# Refining a Minibinder Against a Fungal Acyl-CoA N-acyltransferase

The target is an Acyl-CoA N-acyltransferase from the Hyaloscypha hepaticicola/Rhizoscyphus ericae species complex; the sequence shown may be a single domain of it.

Target sequence: MSAITLRPATPDDLPAIAQIGIDTNISFPIYSIGLAPPADAFVVSLARTKHFFAQPYYHFTVAVEANSPAEVVAYICFKDGGEFEEAPFQPDLPEGANVAFMEYFLGTSGEHKNTLPIKMLPELEMLDVRTGYQRKGIGKMLVEEVVKIVDGRGEGCYVHSSRMGKGLYEKFGWRALNEKGFGMELVQFGEREPFVTWDMVREVGGAVGGRKEE

Starting binder: MDDFLDGLNESELEYVKDQMKVFFPDDFGENPTVEEVKKFFDENPDILDDMKFQIRILRKRQK

Co-folded model of the target and the binder:
Amino acid sequence: MSAITLRPATPDDLPAIAQIGIDTNISFPIYSIGLAPPADAFVVSLARTKHFFAQPYYHFTVAVEANSPAEVVAYICFKDGGEFEEAPFQPDLPEGANVAFMEYFLGTSGEHKNTLPIKMLPELEMLDVRTGYQRKGIGKMLVEEVVKIVDGRGEGCYVHSSRMGKGLYEKFGWRALNEKGFGMELVQFGEREPFVTWDMVREVGGAVGGRKEE
Amino acid sequence: MDDFLDGLNESELEYVKDQMKVFFPDDFGENPTVEEVKKFFDENPDILDDMKFQIRILRKRQK
Repeated sequence: MSAITLRPATPDDLPAIAQIGIDTNISFPIYSIGLAPPADAFVVSLARTKHFFAQPYYHFTVAVEANSPAEVVAYICFKDGGEFEEAPFQPDLPEGANVAFMEYFLGTSGEHKNTLPIKMLPELEMLDVRTGYQRKGIGKMLVEEVVKIVDGRGEGCYVHSSRMGKGLYEKFGWRALNEKGFGMELVQFGEREPFVTWDMVREVGGAVGGRKEE
Repeated sequence: MDDFLDGLNESELEYVKDQMKVFFPDDFGENPTVEEVKKFFDENPDILDDMKFQIRILRKRQK
């Protein structure tokens, strides 16, 4: 019942951010195949979260209830636009990880991203809402924060979206670069259906900047 | 199709309803009904397929 407020993340928030990232994406192949039990997905997720948090061009924002300001209920990870010399995240994989899958997933994802016309665009890297805390409108509030940032800078924005997120981002002016999405084949890992995601771009000004609402 | 929601346990149904509220706030109120969700899935079969996939994975992890 308390109001939801946004604030910059601190180092103390990172374990909660890492766990939310696992829980909300638990059905995605990185967690359902690559880091499925007995592998310790939290070790990898926390290491990844710390890695990005340390970079000056990545920004984490957390959503909290005013009455419980230390309890993170959602987060955004936003990357500035521009060119950066980035060290890729290359974790030591925990015991039990599906190493072949992790190499395939990371390689395929990286190769695909390199083909996209998104150089110089800021990115909405992650937007996750804690499971069991999904109130109406919290996803919309988080997307509105991103829109405020990029419109204030006169910039477009890239997001790599799940099927569930695609509709939400479209309402704020993001459009898929390929309406069929990108299908990652998983047959060699026991899944007959490809994992389909969408690369989406919001142009400068999006729906507000002169596009009719869709 | 009609059977998907009827075959969910209570926590699974709550998960599906929560996903609808987060991602489709213009289509659902605070307390989506089973009938409202079924109608939405009839109109959005790709979302139904995604929810089926998610539930399948959640069930696998409980074993």

Every structure and every outcome described here was computed, and none was measured in a laboratory.

## Round 1: serine in place of Asp18

The first substitution puts serine in place of Asp18, on the binder's first helix. The variant is superior to the starting design by the score, and it becomes the template, the best design so far, on which the next substitution is made.

Asp18 rests against the target's Gln134. Ser18 rests against the target's Gly132 instead. Nearby on the same helix, the binder's Tyr15 now packs against the target's Thr131, and the binder's Lys21 against the target's Lys136. A likely reason is that a small, uncharged side chain fits beside this loop more easily than a charged one that has no basic partner there.

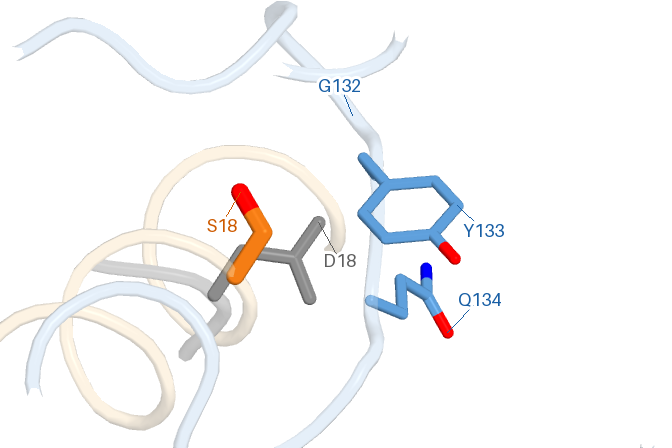
Serine in place of Asp18, with the target's Gly132, Tyr133 and Gln134; the old side chain is gray, the new one orange and the target's residues blue. These views use one predicted model apiece and draw its polar contacts as dashes; some don't hold up in repeat predictions, and the text doesn't count them.

## Round 2: methionine in place of Pro25

Here methionine takes the place of Pro25, in the loop that follows the binder's first helix. The substitution is predicted to weaken binding, so the template stays as it was, with Ser18.

In the template, the backbone of Pro25 hydrogen-bonds to the target's Lys136. Met25 loses that bond, although its longer side chain lies against the target's Lys136, Gly137 and Lys140. The contacts that Ser18 and Lys21 gained in the previous round disappear too. Perhaps the added nonpolar surface, set largely against two lysines, does not repay the lost hydrogen bond.

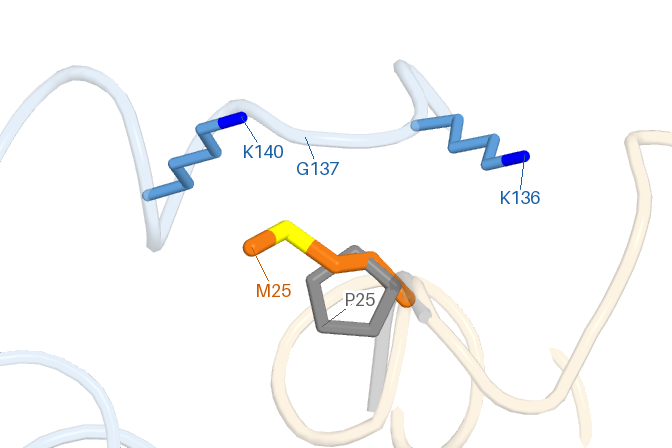
Methionine in place of Pro25, with the target's Lys136, Gly137 and Lys140.

## Round 3: threonine in place of Val22

Threonine in place of Val22, on the first helix, leaves the predicted binding about where it was. The template does not change.

Val22 packs against the target's Val129, and Thr22 does the same. Its neighbors shift: Ser18 exchanges its packing on the target's Gly132 for a hydrogen bond to that residue's backbone, while Lys21 gains a side-chain hydrogen bond to the backbone of the target's Tyr133 and a backbone-to-backbone one with Gly137. Valine and threonine are close in size, which may be why either one serves here. The extra hydrogen bonds in the model bring no visible gain.

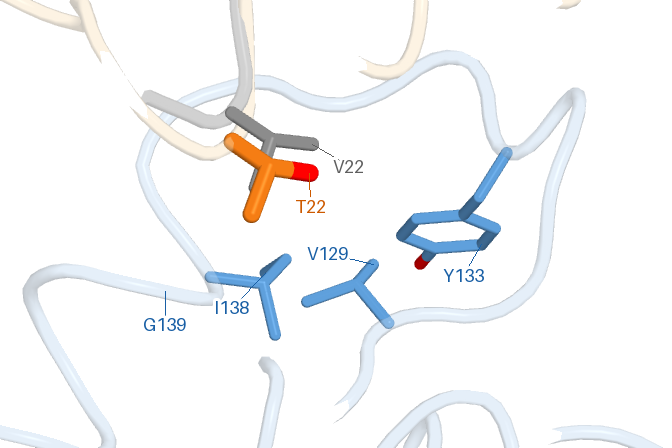
Threonine in place of Val22, with the target's Val129, Tyr133, Ile138 and Gly139.

## Round 4: proline in place of Lys60

Proline now replaces Lys60, near the end of the binder's third helix. The variant is far inferior by the score, and the template is kept.

Lys60 makes only light contact with the target's Glu191, a residue of opposite charge. With Pro60, the modelled complex no longer settles into a dependable arrangement, so there are no new contacts to read. So light a contact seems too little to account for so large a loss. The likelier cause is proline itself, which tends to disrupt a helix when placed within one.

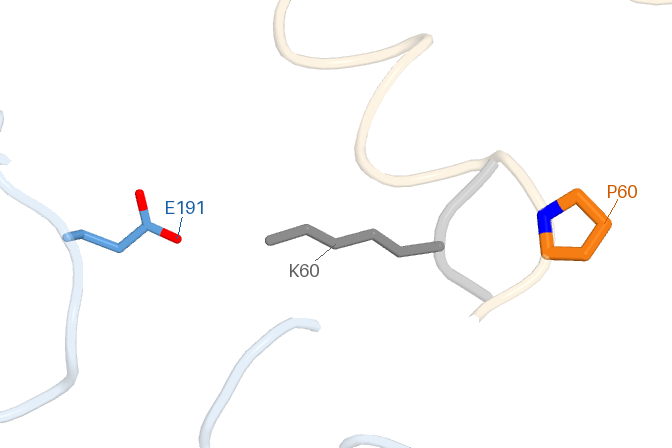
Proline in place of Lys60, laid onto the earlier design's pose, with the target's Glu191.

## Round 5: leucine in place of Phe53

With leucine in place of Phe53, on the third helix, the score barely moves. The template carries on unchanged.

Phe53 packs against the target's Ser27, whereas Leu53 finds no lasting contact with the target. Losing the aromatic ring costs nothing visible, which suggests that its contact with a small polar serine contributes little in this template.

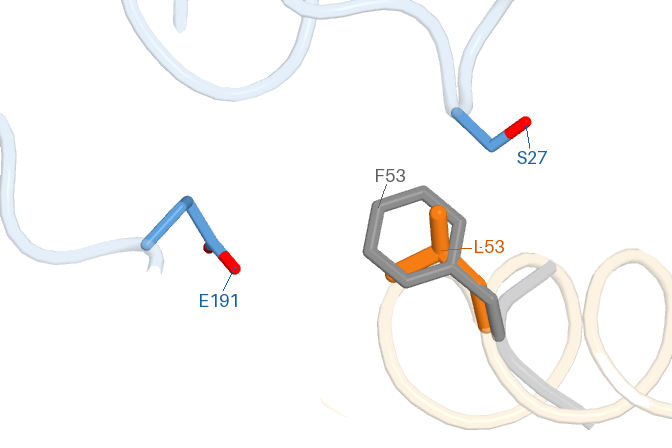
Leucine in place of Phe53, with the target's Ser27 and Glu191.

## Round 6: glutamate in place of Asp50

Glutamate in place of Asp50, in the middle of the third helix, is predicted to strengthen binding. The new template therefore carries Ser18 and Glu50.

Asp50 lies against the target's Arg163 and Met164. Glu50 keeps the contact with Met164 but not the one with Arg163, and the binder's Phe24 also lets go of Met164. The contacts, then, do not explain the improvement. What can be said is that the substitution preserves the negative charge and lengthens the side chain by one carbon.

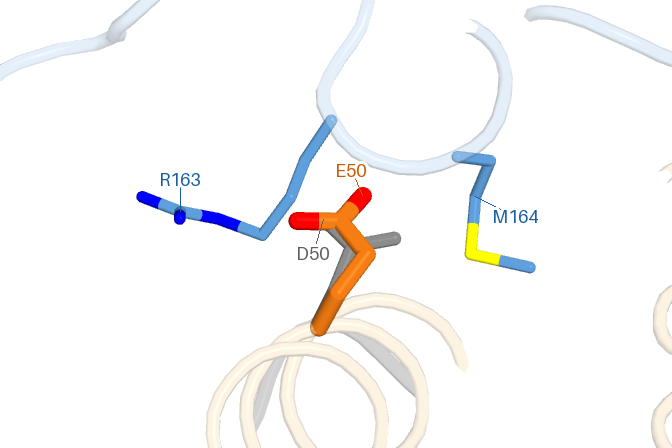
Glutamate in place of Asp50, with the target's Arg163 and Met164.

## Round 7: threonine in place of Val22, on the newer template

Threonine in place of Val22 is tried again, this time alongside Glu50. Once more the two designs are level by the score, and the template keeps Val22.

Both side chains pack against the target's Val129. Lys21 gains a backbone-to-backbone hydrogen bond with the target's Gly137, while Ser18 loses its packing on Gly132. As before, the similar size of the two side chains is a reasonable explanation for the lack of change.

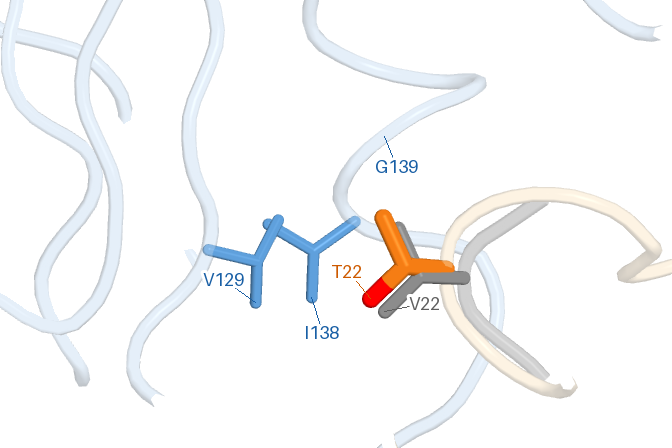
Threonine in place of Val22, with the target's Val129, Ile138 and Gly139.

## Round 8: proline in place of Glu30 and leucine in place of Glu50

Two substitutions arrive together: proline in place of Glu30, in a loop, and leucine in place of Glu50, on the third helix. The pair is predicted to weaken binding severely, and the template is retained.

Glu30 lightly touches the target's Gln134, Arg135 and Lys136, and Glu50 packs against Met164. In the double variant, neither new residue has a trustworthy position against the target. Both substitutions remove a negative charge from a binder that faces several basic residues, which may contribute to the loss. Nothing here shows how much of the damage belongs to either one.

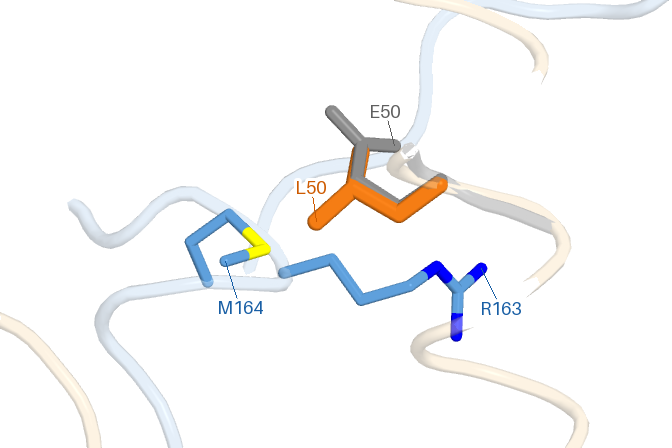
Leucine in place of Glu50, laid onto the earlier design's pose, with the target's Arg163 and Met164.

## Round 9: valine in place of Glu14 and methionine in place of Leu58

This round combines valine in place of Glu14, on the first helix, with methionine in place of Leu58, on the third. Together they are superior by the score, and both enter the template.

Glu14 brushes the target's Gln134, while Val14 brushes Thr131 and Gly132. At position 58, leucine and methionine both pack against the target's Ile26, a good match of nonpolar side chains. Elsewhere, Ser18 moves its packing from Gly132 to Thr131, Lys21 gives up packing on Gln134 for a hydrogen bond to the backbone of Tyr133, and the binder's Glu30 packs against Arg135. The gain belongs to the pair, since neither substitution is tested alone.

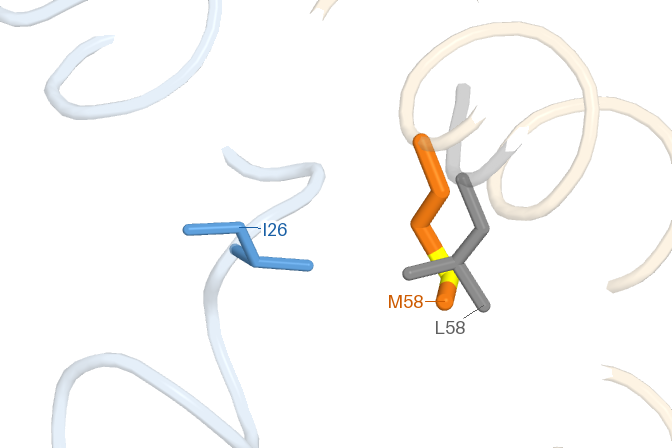
Methionine in place of Leu58, with the target's Ile26.

## Round 10: aspartate in place of Glu30

Aspartate in place of Glu30, in the loop between the first helix and the rest of the binder, is predicted to strengthen binding. It joins the template.

Glu30 packs against the target's Arg135 and Lys136. Asp30 instead forms a side-chain hydrogen bond to the backbone of Lys136. Lys21 regains its backbone-to-backbone bond with Gly137, though the backbone of the binder's Phe28 loses its own hydrogen bond to Lys136. The shorter acid may suit this spot because it keeps the negative charge near basic residues while making a specific polar contact.

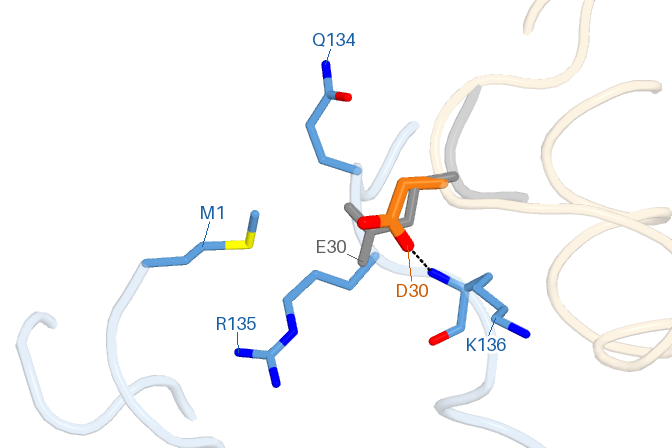
Aspartate in place of Glu30, with the target's Met1, Gln134, Arg135 and Lys136.

## Round 11: glutamine in place of Phe23 and glycine in place of Ile57

Glutamine replaces Phe23, on the first helix, and glycine replaces Ile57, on the third. The double variant is far inferior by the score, and the template stands.

Phe23 packs against the target's Met164 and Gly165, but Gln23 reaches only Met164. Ile57 packs against Ser27, where Gly57 has just a faint contact with Ser27 and Ser32. Tyr15 gains hydrogen bonds to Ser27 and to the backbone of Thr24, and Phe24 packs against Met164, yet these do not rescue the design. The probable reason is the loss of nonpolar bulk at two places, though the two effects cannot be separated.

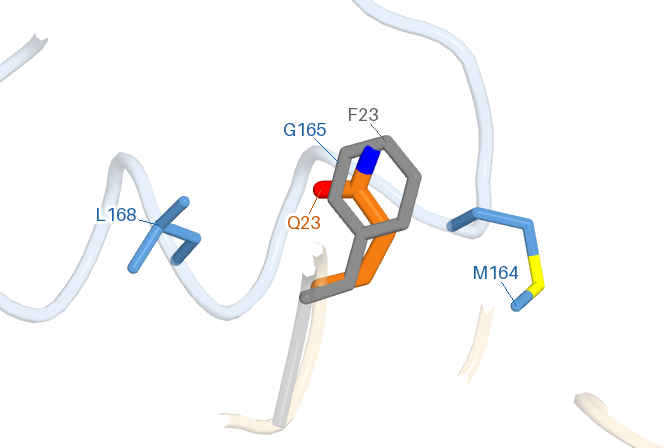
Glutamine in place of Phe23, with the target's Met164, Gly165 and Leu168.

## Round 12: serine in place of Arg61

Serine in place of Arg61, close to the end of the third helix, makes no clear difference to predicted binding. The template keeps its arginine.

Arg61 packs against the target's Ile26, Tyr31 and Pro37 and hydrogen-bonds to the backbone of Tyr31 and Leu35. Ser61 retains only packing on Ser32. Meanwhile, Tyr15 gains a hydrogen bond to Ser27, and Phe53 packs against Glu193. Those gains may offset the loss, but the contacts alone do not settle it.

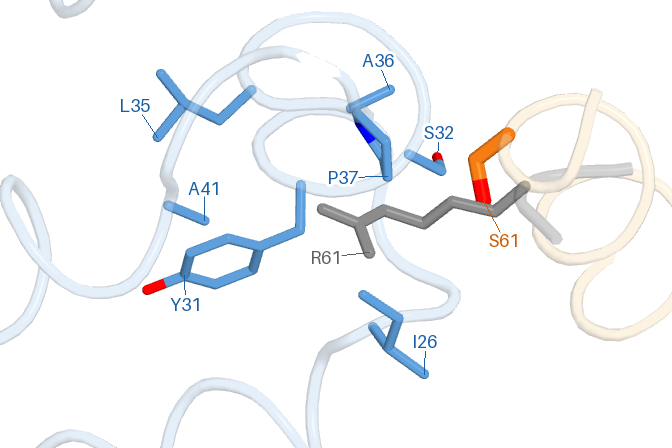
Serine in place of Arg61, with the target's Ile26, Tyr31, Ser32, Leu35, Ala36, Pro37 and Ala41.

## Round 13: alanine in place of Pro25 and lysine in place of Gln54

Alanine replaces Pro25, in the loop, as lysine replaces Gln54, on the third helix. This pair is predicted to weaken binding by a wide margin, and neither substitution is carried forward.

Ala25 keeps the backbone hydrogen bond to the target's Lys136, but its packing moves from Lys140 to Lys136. Lys54 hydrogen-bonds to Ser27, where Gln54 had packed. Farther away, Asp30 loses its bond to the backbone of Lys136, and Lys21 exchanges its bond to the backbone of Tyr133 for contacts with Gln134. These changes look modest beside so large a drop, and the pairing hides which substitution matters more.

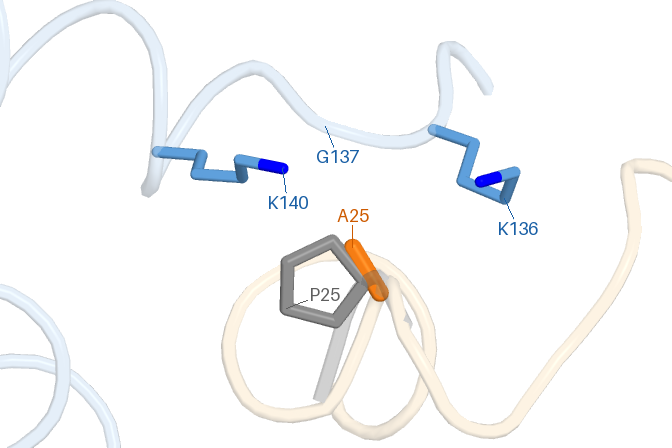
Alanine in place of Pro25, with the target's Lys136, Gly137 and Lys140.

## Round 14: valine in place of Ile57

Valine in place of Ile57, on the third helix, scores on a par with the template, which remains as it was.

Both side chains pack against the target's Ser27, and no other contact changes. Valine is one carbon smaller and just as nonpolar, so a near-tie is unsurprising.

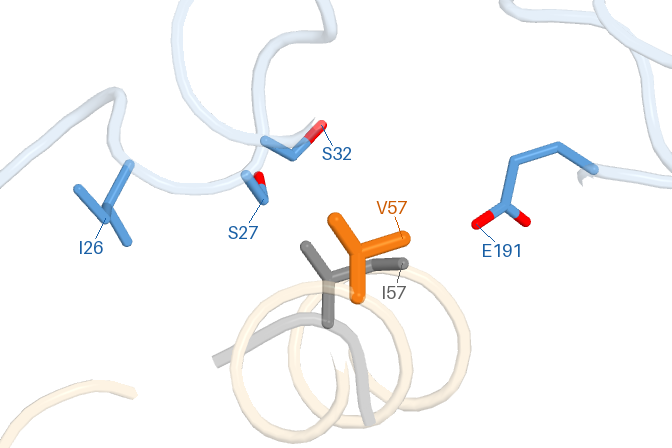
Valine in place of Ile57, with the target's Ile26, Ser27, Ser32 and Glu191.

## Round 15: threonine in place of Val22 and leucine in place of Ile57

Threonine in place of Val22 returns, now accompanied by leucine in place of Ile57. The combination is superior by the score, and both substitutions enter the template.

Thr22 still packs against the target's Val129. Leu57 leaves Ser27 and packs against Pro29 and Glu191 instead. Tyr15 gains hydrogen bonds to Ser27 and to the backbone of Thr24, and Phe53 packs against Glu193. Because Thr22 alone made no difference on two earlier templates, Leu57 may matter more, but it is never tested by itself.

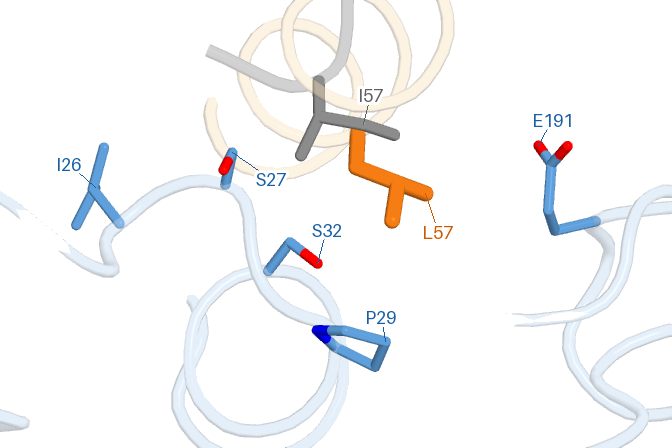
Leucine in place of Ile57, with the target's Ile26, Ser27, Pro29, Ser32 and Glu191.

## Round 16: glutamate in place of Asp30 and serine in place of Arg61

Glutamate goes back in at position 30, in the loop, and serine again replaces Arg61, on the third helix. Predicted binding is essentially unchanged, so the template keeps Asp30 and Arg61.

Asp30 packs against the target's Arg135 and hydrogen-bonds to the backbone of Lys136. Glu30 packs against both residues without that bond. Ser61 holds on to Ile26 and Ser32 but gives up Arg61's other contacts, including its hydrogen bonds to the backbone of Tyr31 and Leu35. Pro25 also gains packing on Gly137. Keeping an acid at position 30 may help limit the cost, though the pair cannot show what each substitution does.

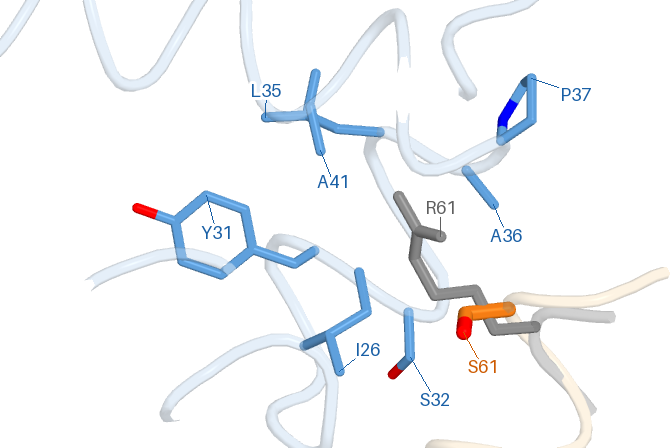
Serine in place of Arg61, with the target's Ile26, Tyr31, Ser32, Leu35, Ala36, Pro37 and Ala41.

## The best design

The best design is the template from Round 15. It differs from the start by Val14, Ser18, Thr22, Asp30, Glu50, Leu57 and Met58, and its predicted binding is far stronger.

Final binder: MDDFLDGLNESELVYVKSQMKTFFPDDFGDNPTVEEVKKFFDENPDILDEMKFQIRLMRKRQK

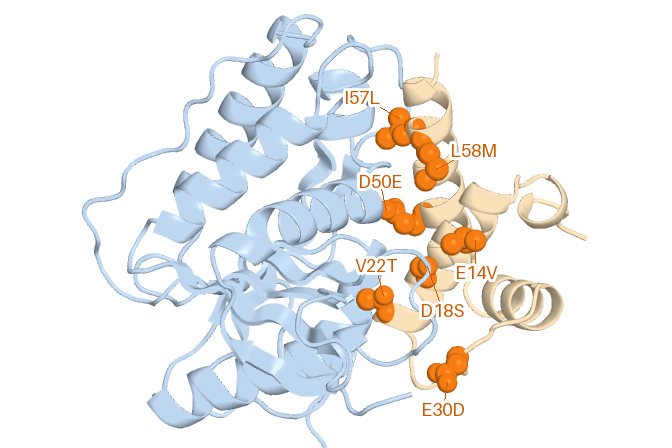
The whole final complex, with the target pale blue, the binder pale orange and the side chains that differ from the start shown as orange spheres.

## What this target wants from a binder

The predictions favor a binder that presents two helices and the loop after the first. On the first helix, position 18 favors a small, uncharged serine over aspartate. Position 22 accepts valine or threonine against the target's Val129. Phe23 offers nonpolar bulk to Met164 and Gly165, and glutamine there appears only in a failed pair.

In the loop, proline is the best choice seen at position 25: methionine is worse, and alanine fails in company with Lys54. Position 30 favors an acid near Arg135 and Lys136. Aspartate improves on glutamate when tested alone, although the later return to glutamate, paired with Ser61, costs nothing clear.

On the third helix, position 50 favors glutamate over aspartate. Position 57 wants a nonpolar side chain: isoleucine and valine are equivalent, leucine belongs to an improved pair, and glycine to a failed one. Position 58 accepts leucine or methionine against Ile26. Arg61 makes many contacts, yet serine in its place costs nothing visible. Leucine was also neutral in place of Phe53, but on an early template where the ring touched little; in the final model it packs more widely, so that result may not carry over.

Charge pairing runs through the final model: the binder's Asp26 with the target's Lys171, Asp46 with Arg163, and both Arg56 and Lys60 with Glu191. Of these four binder positions, only 60 was varied, so the value of the others is an inference from the model. The clearest thing to avoid is proline at position 60. Removing the acids at positions 30 and 50 together, or the nonpolar bulk at 23 and 57 together, is also predicted to be costly.